# Editing a minibinder against a putative acetyltransferase from Gordonia

The target was a putative acetyltransferase from Gordonia.

Target sequence: MTDYRIDTSGSDKRLVSEILGEAFIDDPVMRWLQPDTSKYAALYRALLTAGHGSRGRMDVCFDGDRAVGAAVWDPPGFRLSGGRQLLAVPRFIAALGGRYRRGQLIEEMFAEYRPKEPHWYLAFVGATLHGRGVGSTLVRTGLESVTGPAYLESSNEANIPLYERFGFVVTAEVRLPDGGPSVWPMYRAAAGG

Starting minibinder: GINLFDEDNEELSRIVKRAVNQGFDIYDERKRERGEDGDDDDEADRRELLEIIAIVLYELLNQ

A model of the two together, with the target as the first chain:
């Protein structure tokens, strides 16, 4: 078992965006949103600039000196501020161009499936070192700081068993339009009080 | 601080989304009028789009 170090300082948006950009190279939803994979780091930078992780956590998993994964969490009640969204627009346009409208569509569709009660949100989690427990370590570590229920949308069916081991349950399957793939909202009930 | 950075400003969030949507509508029409409909966006196109969005945003904020 590799002994990973999790950096929870949350201060390096550029590093997190680069890690996630690489980790999501083969993600079906990312491919539908932006087929040019060279834009992925910029897209994640735009999402972090818009505010994801700013009030919660941005964790980086290290194998020695090598960054091998990242997770981004938003706390209950978090909403993107209009000012941060405004500042992020140029970055979204640079990363997506006309596909910006697909990004808006994803946000709108996922809003319908979000739980109404307060919950933590796992916005992104990804690993660049596969099959070595990086994703599991990041999810477990983040959940140690989560109080109350948690929610995520899995963009890859193969990851559903991972989330289920941590108590998440699939609540829906949402098919993206224009031949797009499915996304799976998943909910984890609060630990017993 | 400036009100633009208020964390709970849902009205500003809606205005930004409207400005982006209206900006795209104007931008797409201009590209169509130039015969560039369906072309990939280059850096100059993206700069034009951002300028249109900024103008629409200004107009919406001043209503």
């Amino acid at each position: 078992m590799t002994d990973y170090r999790i950096d929870t300082s949350g201060s390096d948006k550029r590093l997190v965006s680069e890690i996630l950009g690489e980790a999501f190279i083969d993600d079906p939803v990312m491919r539908w949103l932006q087929p040019d994979t060279s834009k992925y780091a910029a897209l994640y930078r735009a999402l972090l600039t818009a505010g994801h992780g700013s009030r919660g956590r941005m964790d980086v998993c290290f194998d020695g000196d090598r960054a091998v994964g990242a997770a981004v969490w938003d706390p209950p009640g978090f909403r993107l501020s209009g000012g941060r969204q405004l500042l992020a627009v140029p970055r979204f346009i640079a990363a997506l161009g006309g596909r910006y409208r697909r990004g808006q569509l994803i946000e709108e569709m996922f809003a319908e499936y979000r739980p109404k009660e307060p919950h933590w949100y796992l916005a992104f989690v990804g690993a660049t070192l596969h099959g070595r427990g990086v994703g599991s370590t990041l999810v477990r570590t983040g959940l140690e700081s989560v109080t109350g229920p948690a929610y995520l949308e899995s963009s890859n069916e193969a990851n559903i068993p991972l989330y289920e081991r941590f108590g998440f349950v699939v609540t829906a399957e949402v098919r993206l339009p224009d031949g797009g793939p499915s996304v799976w909202p998943m909910y984890r009930a609060a630990a017993g009080g | 601080g400036i009100n633009l950075f208020d964390e709970d400003n849902e009205e500003l969030s809606r205005i930004v989304k409207r400005a982006v949507n209206q900006g795209f509508d104007i931008y797409d029409e201009r590209k169509r009028e130039r015969g560039e409909d369906g072309d990939d966006d280059d850096e100059a196109d993206r700069r034009e789009l951002l300028e249109i969005i900024a103008i629409v945003l200004y107009e919406l904020l001043n209503q």

All structures and changes in binding described here were computed, not measured.

## Step 1: S13→R, V20→I and F24→L

Three edits fell in the binder's first helix. S13 had hydrogen-bonded to target Q85, V20 had touched target V89 and Y100, and F24 had spread across target I93, G98, Y100 and R101.

Predicted binding improved, and this variant became the parent sequence. R13 hydrogen-bonded to the backbone of target L80, despite lying near the likewise positive target R79. I20 kept valine's partners, while L24 leaned on target R101 and hydrogen-bonded to it through its own backbone. This step alone could not show which edit mattered.

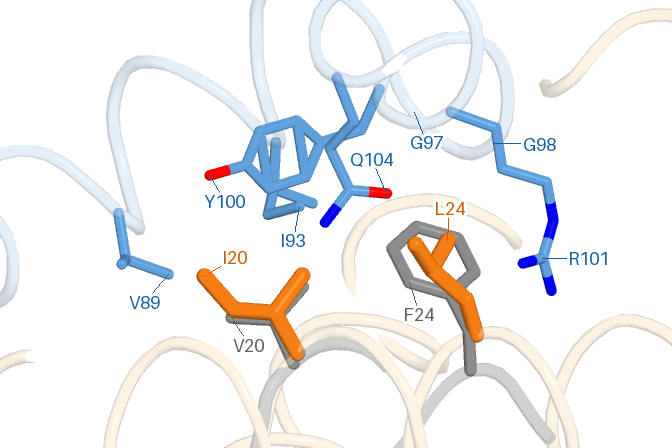
F24→L and V20→I near target V89, I93, Y100 and R101, with old side chains in gray, new ones in orange and target residues in blue. Throughout, dashed lines are the polar contacts of just the one model drawn; only those that persist from model to model count as bonds in the text.

## Step 2: D40→L

D40, in the loop between the binder's helices, had no lasting contact with the target.

With leucine there, computed binding went down, and the edit was dropped. L40 reached target G97, but its binder neighbor D41 lost both its contact with G97 and its hydrogen bond to the backbone of target G98. The new nonpolar contact probably did not repay that loss.

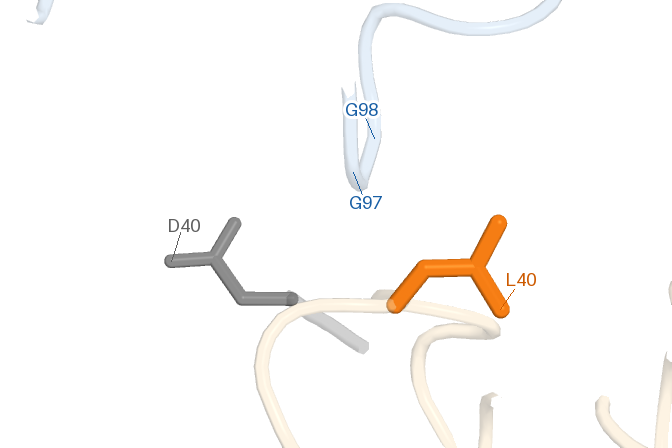
D40→L beside target G97 and G98, with the old binder laid onto the new pose.

## Step 3: E7→M

E7, in the binder's opening loop, had formed salt bridges with target R55 and R84 and rested against target S81.

The predicted effect was negative, so glutamate stayed. M7 found no steady partner. Methionine is flexible but uncharged, and it likely had little to offer arginines that had been paired with a carboxylate.

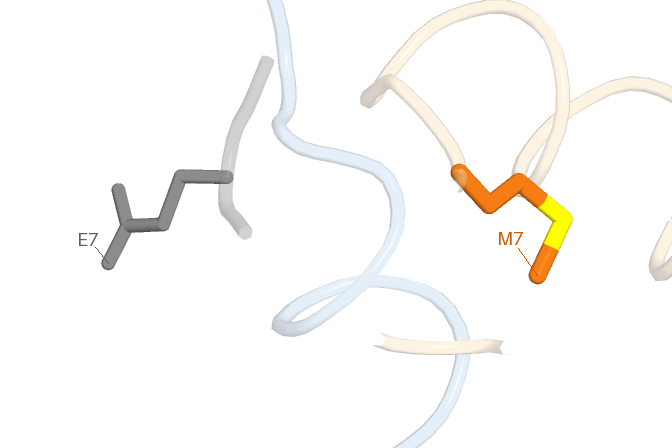
E7→M, with the old binder laid onto the new pose and no target residue near enough to draw.

## Step 4: D41→G, R46→Y and L50→M

Binder loop residue D41 had touched target G97 and hydrogen-bonded to the backbone of target G98. In the second helix, R46 had lain against target I93, A94 and G97, near the positive target K39, and L50 had met target P90 and I93.

Predicted binding was greatly reduced, and the parent sequence was kept. The variant could not be placed reliably on the target, leaving no new contacts to interpret. Glycine may have loosened the loop, or the helix edits may have spoiled the fit around target I93.

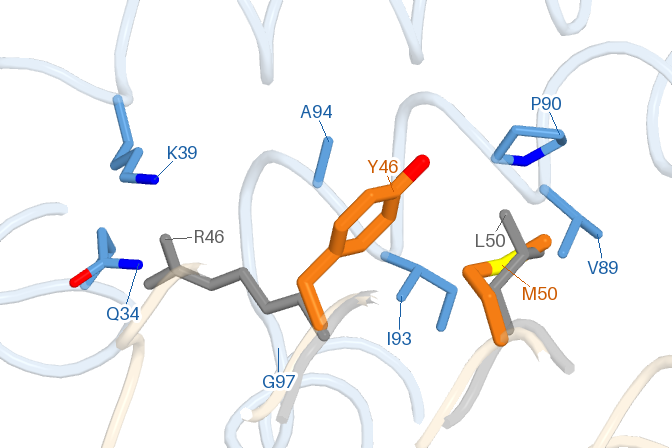
R46→Y and L50→M near target K39, P90, I93, A94 and G97.

## Step 5: R13→N

Binder R13 had reached from the first helix to the backbone of target L80, close to target R79.

The asparagine variant ranked lower and was set aside. N13 touched target G82 and hydrogen-bonded to its backbone instead. Removing a positive charge from beside R79 might seem helpful, but arginine's longer reach to that target loop was apparently worth more.

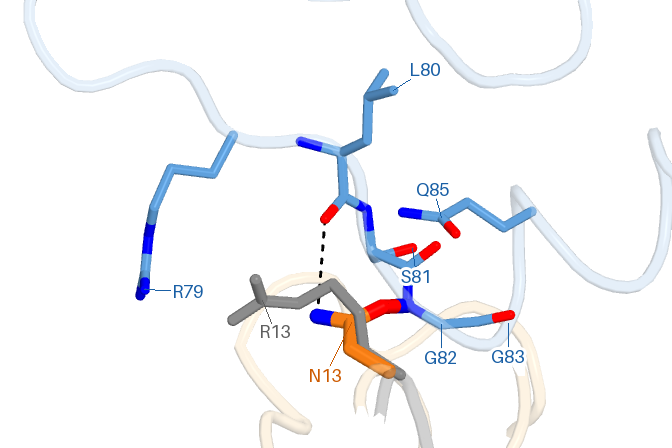
R13→N alongside target R79, L80, S81 and G82.

## Step 6: D8→K, R13→I and L24→M

D8, in the binder's opening loop, had only grazed target R79 and S81. R13 had hydrogen-bonded to the backbone of target L80, and L24 had engaged target R101.

Computed binding went down steeply, and none of the edits was kept. K8 had no stable partner, I13 lay against target G82 and L86, and M24 touched target G98, Y100 and R101. The salt bridge from binder E10 to target R79 disappeared. Lost polar links to the target loop may have outweighed the added packing, though no single edit could be blamed.

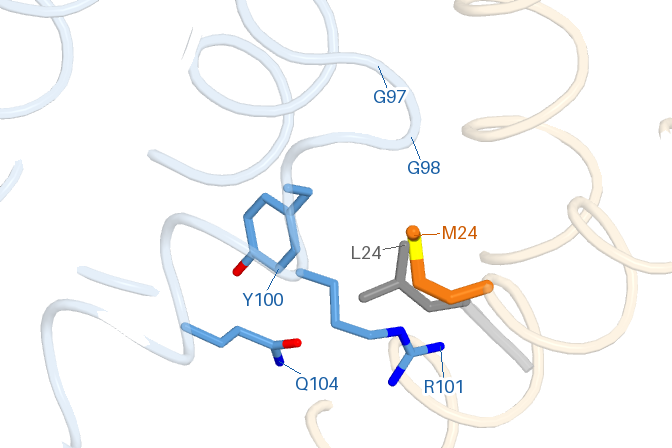
L24→M near target G98, Y100 and R101.

## Step 7: E10→L

E10, early in the binder's first helix, had formed a salt bridge with target R79.

Leucine was predicted to be damaging and was not retained. L10 made no lasting contact, and binder R13 no longer sat near R79. As at position 7, the likely cost was replacing an acid that complemented a target arginine with a side chain that could not.

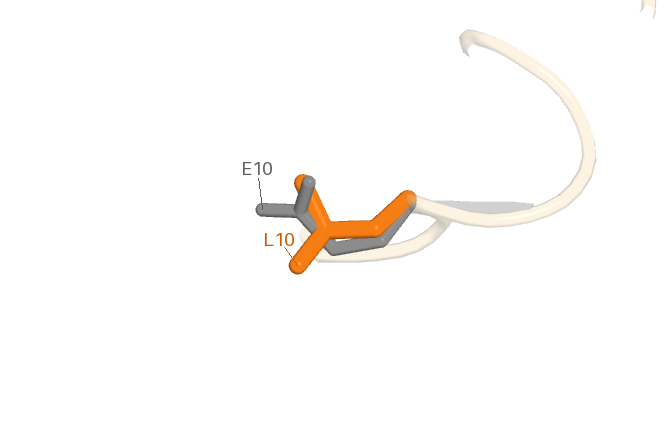
E10→L, with the old binder laid onto the new pose and no target residue within drawing range.

## Step 8: L24→Q

Binder L24 had rested against target R101 and formed a backbone hydrogen bond to it.

The predicted effect was strongly negative, and leucine stayed. No trustworthy bound arrangement emerged, so contacts could not explain the result. Glutamine is similar to leucine in size but polar, which suggests that this position benefits from a nonpolar surface against the hydrocarbon stem of R101.

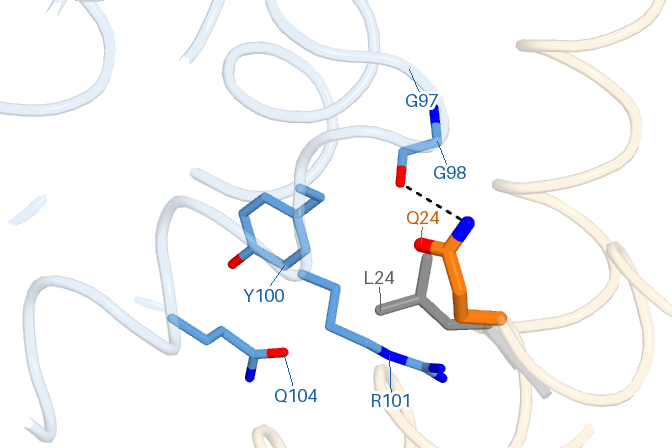
L24→Q beside target G98, Y100, R101 and Q104.

## Step 9: R46→Y

R46, in the binder's second helix, had stretched along target I93, A94 and G97, with target K39 nearby.

This variant ranked far lower and was discarded. The binder shifted on the target, Y46 retained only I93, and binder D41 lost its hold on target G97 and G98. A rigid ring probably could not follow this surface as arginine's flexible chain had. This edit alone could account for the drop in step 4, although that does not clear the other two.

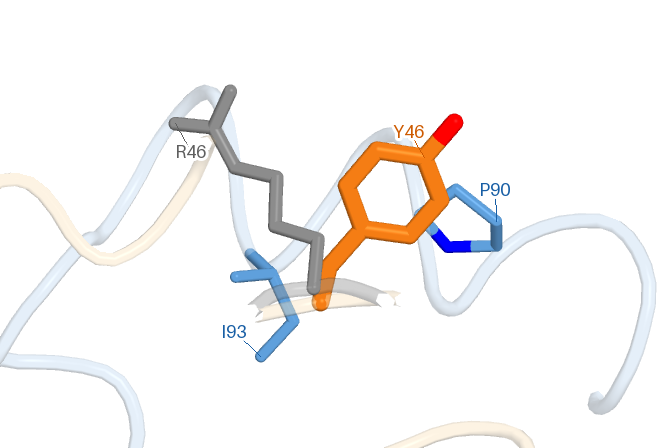
R46→Y near target P90 and I93, with the old binder laid onto the new pose.

## Step 10: I55→E

I55, in the binder's second helix, had made no regular contact with the target.

Computed binding went up, and E55 joined the parent sequence. The glutamate did not engage the target either. Elsewhere, binder K17 gained a salt bridge to target E107, V16 met target G82 and I20 met target Q104, while binder I53 lost target I93. A charged residue may have suited this spot and helped the helices settle, but the contacts gave no direct explanation.

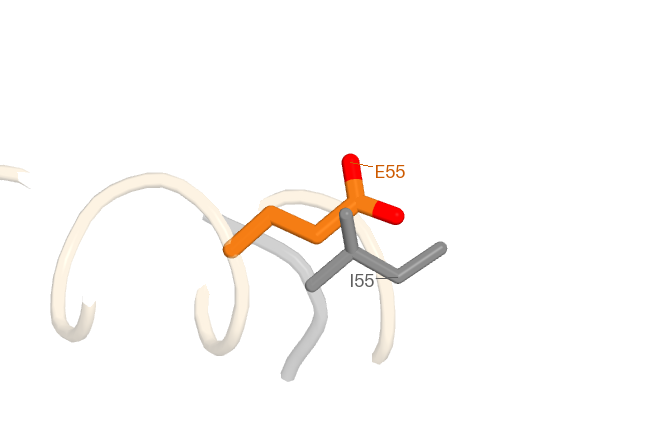
I55→E, with no target residue close enough to be shown.

## Step 11: R13→Y

In the updated parent sequence, binder R13 had lain along target R79 while hydrogen-bonding to the backbone of target L80.

Predicted binding was reduced, so arginine remained. Y13 touched target G82, Q85 and L86 and hydrogen-bonded to Q85. However, the binder moved, breaking the salt bridges from E7 to target R55 and from E10 to target R79. Like asparagine and isoleucine, tyrosine engaged the target helix instead of the preceding loop, apparently a poor trade.

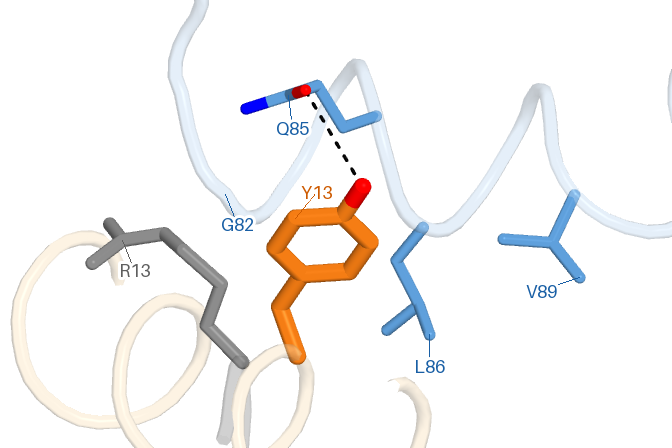
R13→Y near target G82, Q85 and L86, with the old binder laid onto the new pose.

## Step 12: E10→K, I53→E and L57→Y

Binder E10 had paired with target R79. In the second helix, I53 had touched target V89 and L57 had touched target L86.

Together, the edits were predicted to be severely damaging and were abandoned. The modelling gave no dependable placement for the binder. Plausibly, K10 repelled R79, E53 put charge against a nonpolar patch, or Y57 was too bulky, but these effects could not be separated.

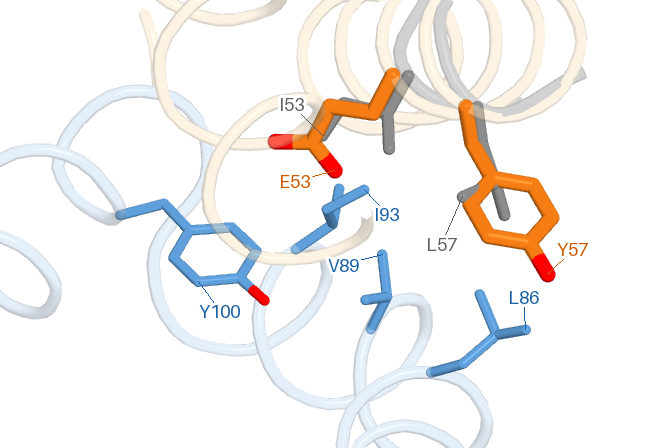
L57→Y and I53→E near target L86, V89 and I93, with the variant laid onto the earlier design's pose.

## Step 13: L24→F

Binder L24, by now resting against target Y100 and R101, was returned to the phenylalanine of the starting design.

Computed binding went down sharply, and L24 was kept. The ring touched target I93 and G98 as well as Y100 and R101, yet binder V16, K17 and I20 lost the contacts gained in step 10. The larger side chain may have kept the first helix from seating well, which suggests that F24→L contributed in step 1.

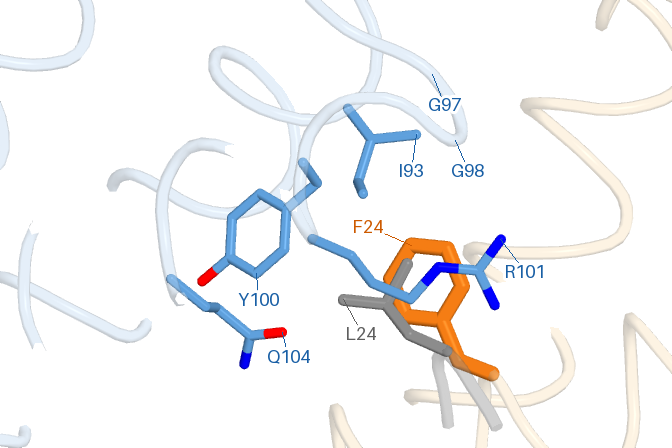
L24→F among target I93, G98, Y100 and R101.

## Step 14: L4→E, L24→F and L50→A

L4, in the binder's opening loop, had shared a backbone-to-backbone hydrogen bond with target G83. L24 had contacted target Y100 and R101, and L50 had leaned on target I93.

The combination ranked much lower, leaving the parent sequence in place. E4 had no steady contact, F24 met target G98, Y100 and R101, and the short A50 scarcely reached I93. Binder E7 also lost its salt bridge to target R55. Given step 13, phenylalanine could explain the drop, so the cost of the other edits remained uncertain.

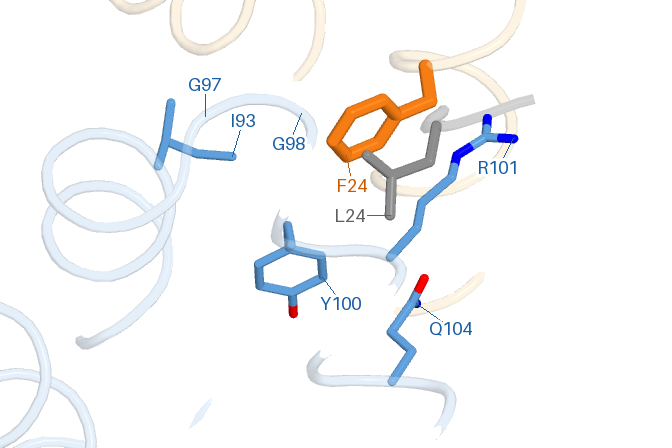
L24→F with target G97, G98, Y100 and R101.

## Step 15: L12→F

L12, in the binder's first helix, had sat against target G82.

The edit was predicted to be advantageous and entered the parent sequence. F12 still touched G82, while in the opening loop F5 gained contacts with target R84 and L87, and E7 with target F78. Glycine leaves the backbone exposed, and a flat ring may have covered it better while steadying the nearby binder loop.

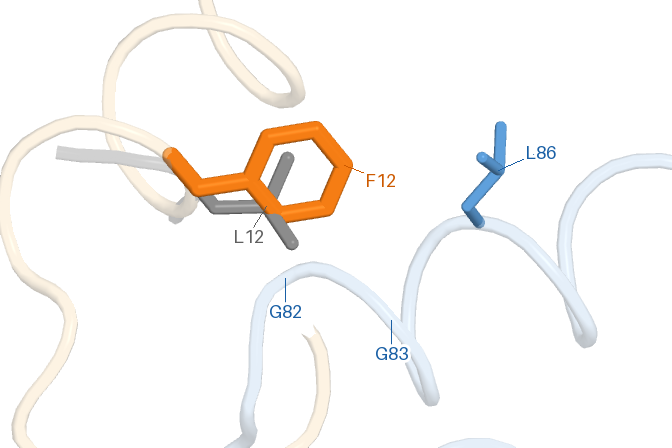
L12→F beside target G82, G83 and L86.

## Step 16: L24→F

With F12 in place, binder L24 was again changed to phenylalanine. The leucine had still been touching target Y100 and R101.

Predicted binding was greatly reduced, and the edit was dropped. F24 kept the same partners, but binder I20 lost target Q104, D41 lost target G97, and R46 lost a hydrogen bond to the backbone of target I93. Once more, the extra bulk seemed to disturb contacts elsewhere.

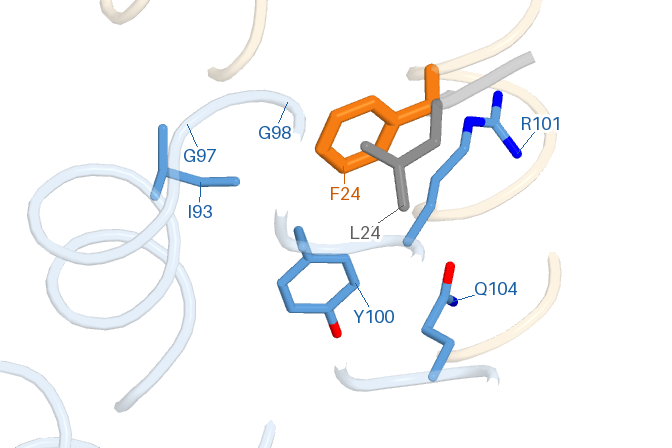
L24→F next to target Y100, R101 and Q104.

## Step 17: N21→Q, L24→F and R47→A

In the binder's first helix, N21 had hydrogen-bonded to target Q104 and E108, and L24 had met target Y100 and R101. R47, in the second helix, had no consistent target partner.

The predicted effect was heavily negative, and the parent sequence stood. The complex was too uncertain for its contacts to be read. F24 was the likeliest cause, given its behavior alone, though the longer Q21 might also have misplaced its amide.

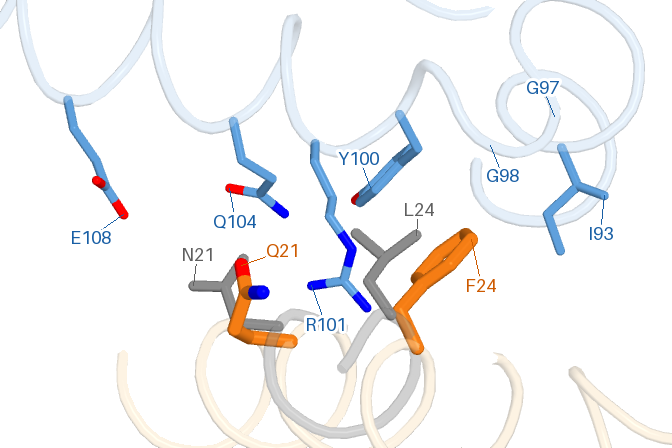
L24→F and N21→Q near target Y100, R101, Q104 and E108.

## The resulting design

The best design came from step 15. It carried L12→F, S13→R, V20→I, F24→L and I55→E, and its predicted binding was greatly improved over the start, with a confidently modelled interface.

Final sequence: GINLFDEDNEEFRRIVKRAINQGLDIYDERKRERGEDGDDDDEADRRELLEIIAEVLYELLNQ

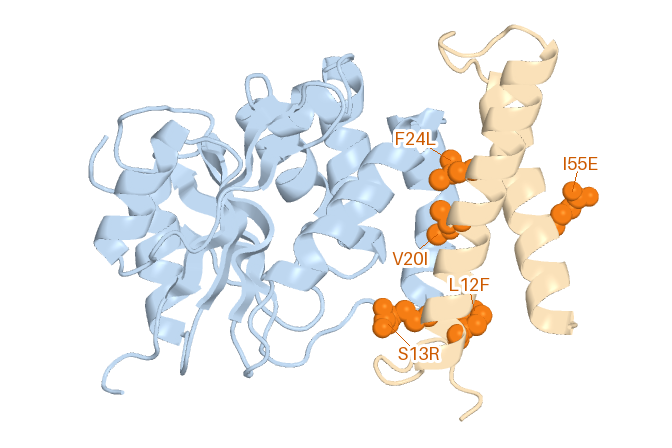
The whole final complex, with the target in pale blue, the binder in pale orange and side chains that differ from the start as orange spheres.

## What this target wants from a binder

The predictions favor acidic binder residues facing the target's arginines: E7 at R55, E10 at R79, and D25 and D28 at R101. Only the first two were tested, and nonpolar replacements reduced predicted binding at both. Binder K17 and N21 add polar links to target E107, Q104 and E108, while D41 holds the backbone of target G98.

Between these polar contacts, the modelled interface is largely nonpolar, with binder V16, I20, L49, L50, I53 and L57 covering target L86, V89, I93 and Y100. The predictions favor phenylalanine at binder position 12, over target G82, but leucine at 24, beside target Y100 and R101. They also favor long, flexible arginines at 13 and 46 despite nearby positive charges, and glutamate over isoleucine at 55, away from the interface.

The edits most clearly disfavored are phenylalanine or glutamine at 24 and tyrosine at 46. New local contacts deserve caution too: at positions 13, 24 and 40, side chains that touched more of the target came with losses elsewhere and lower predicted binding.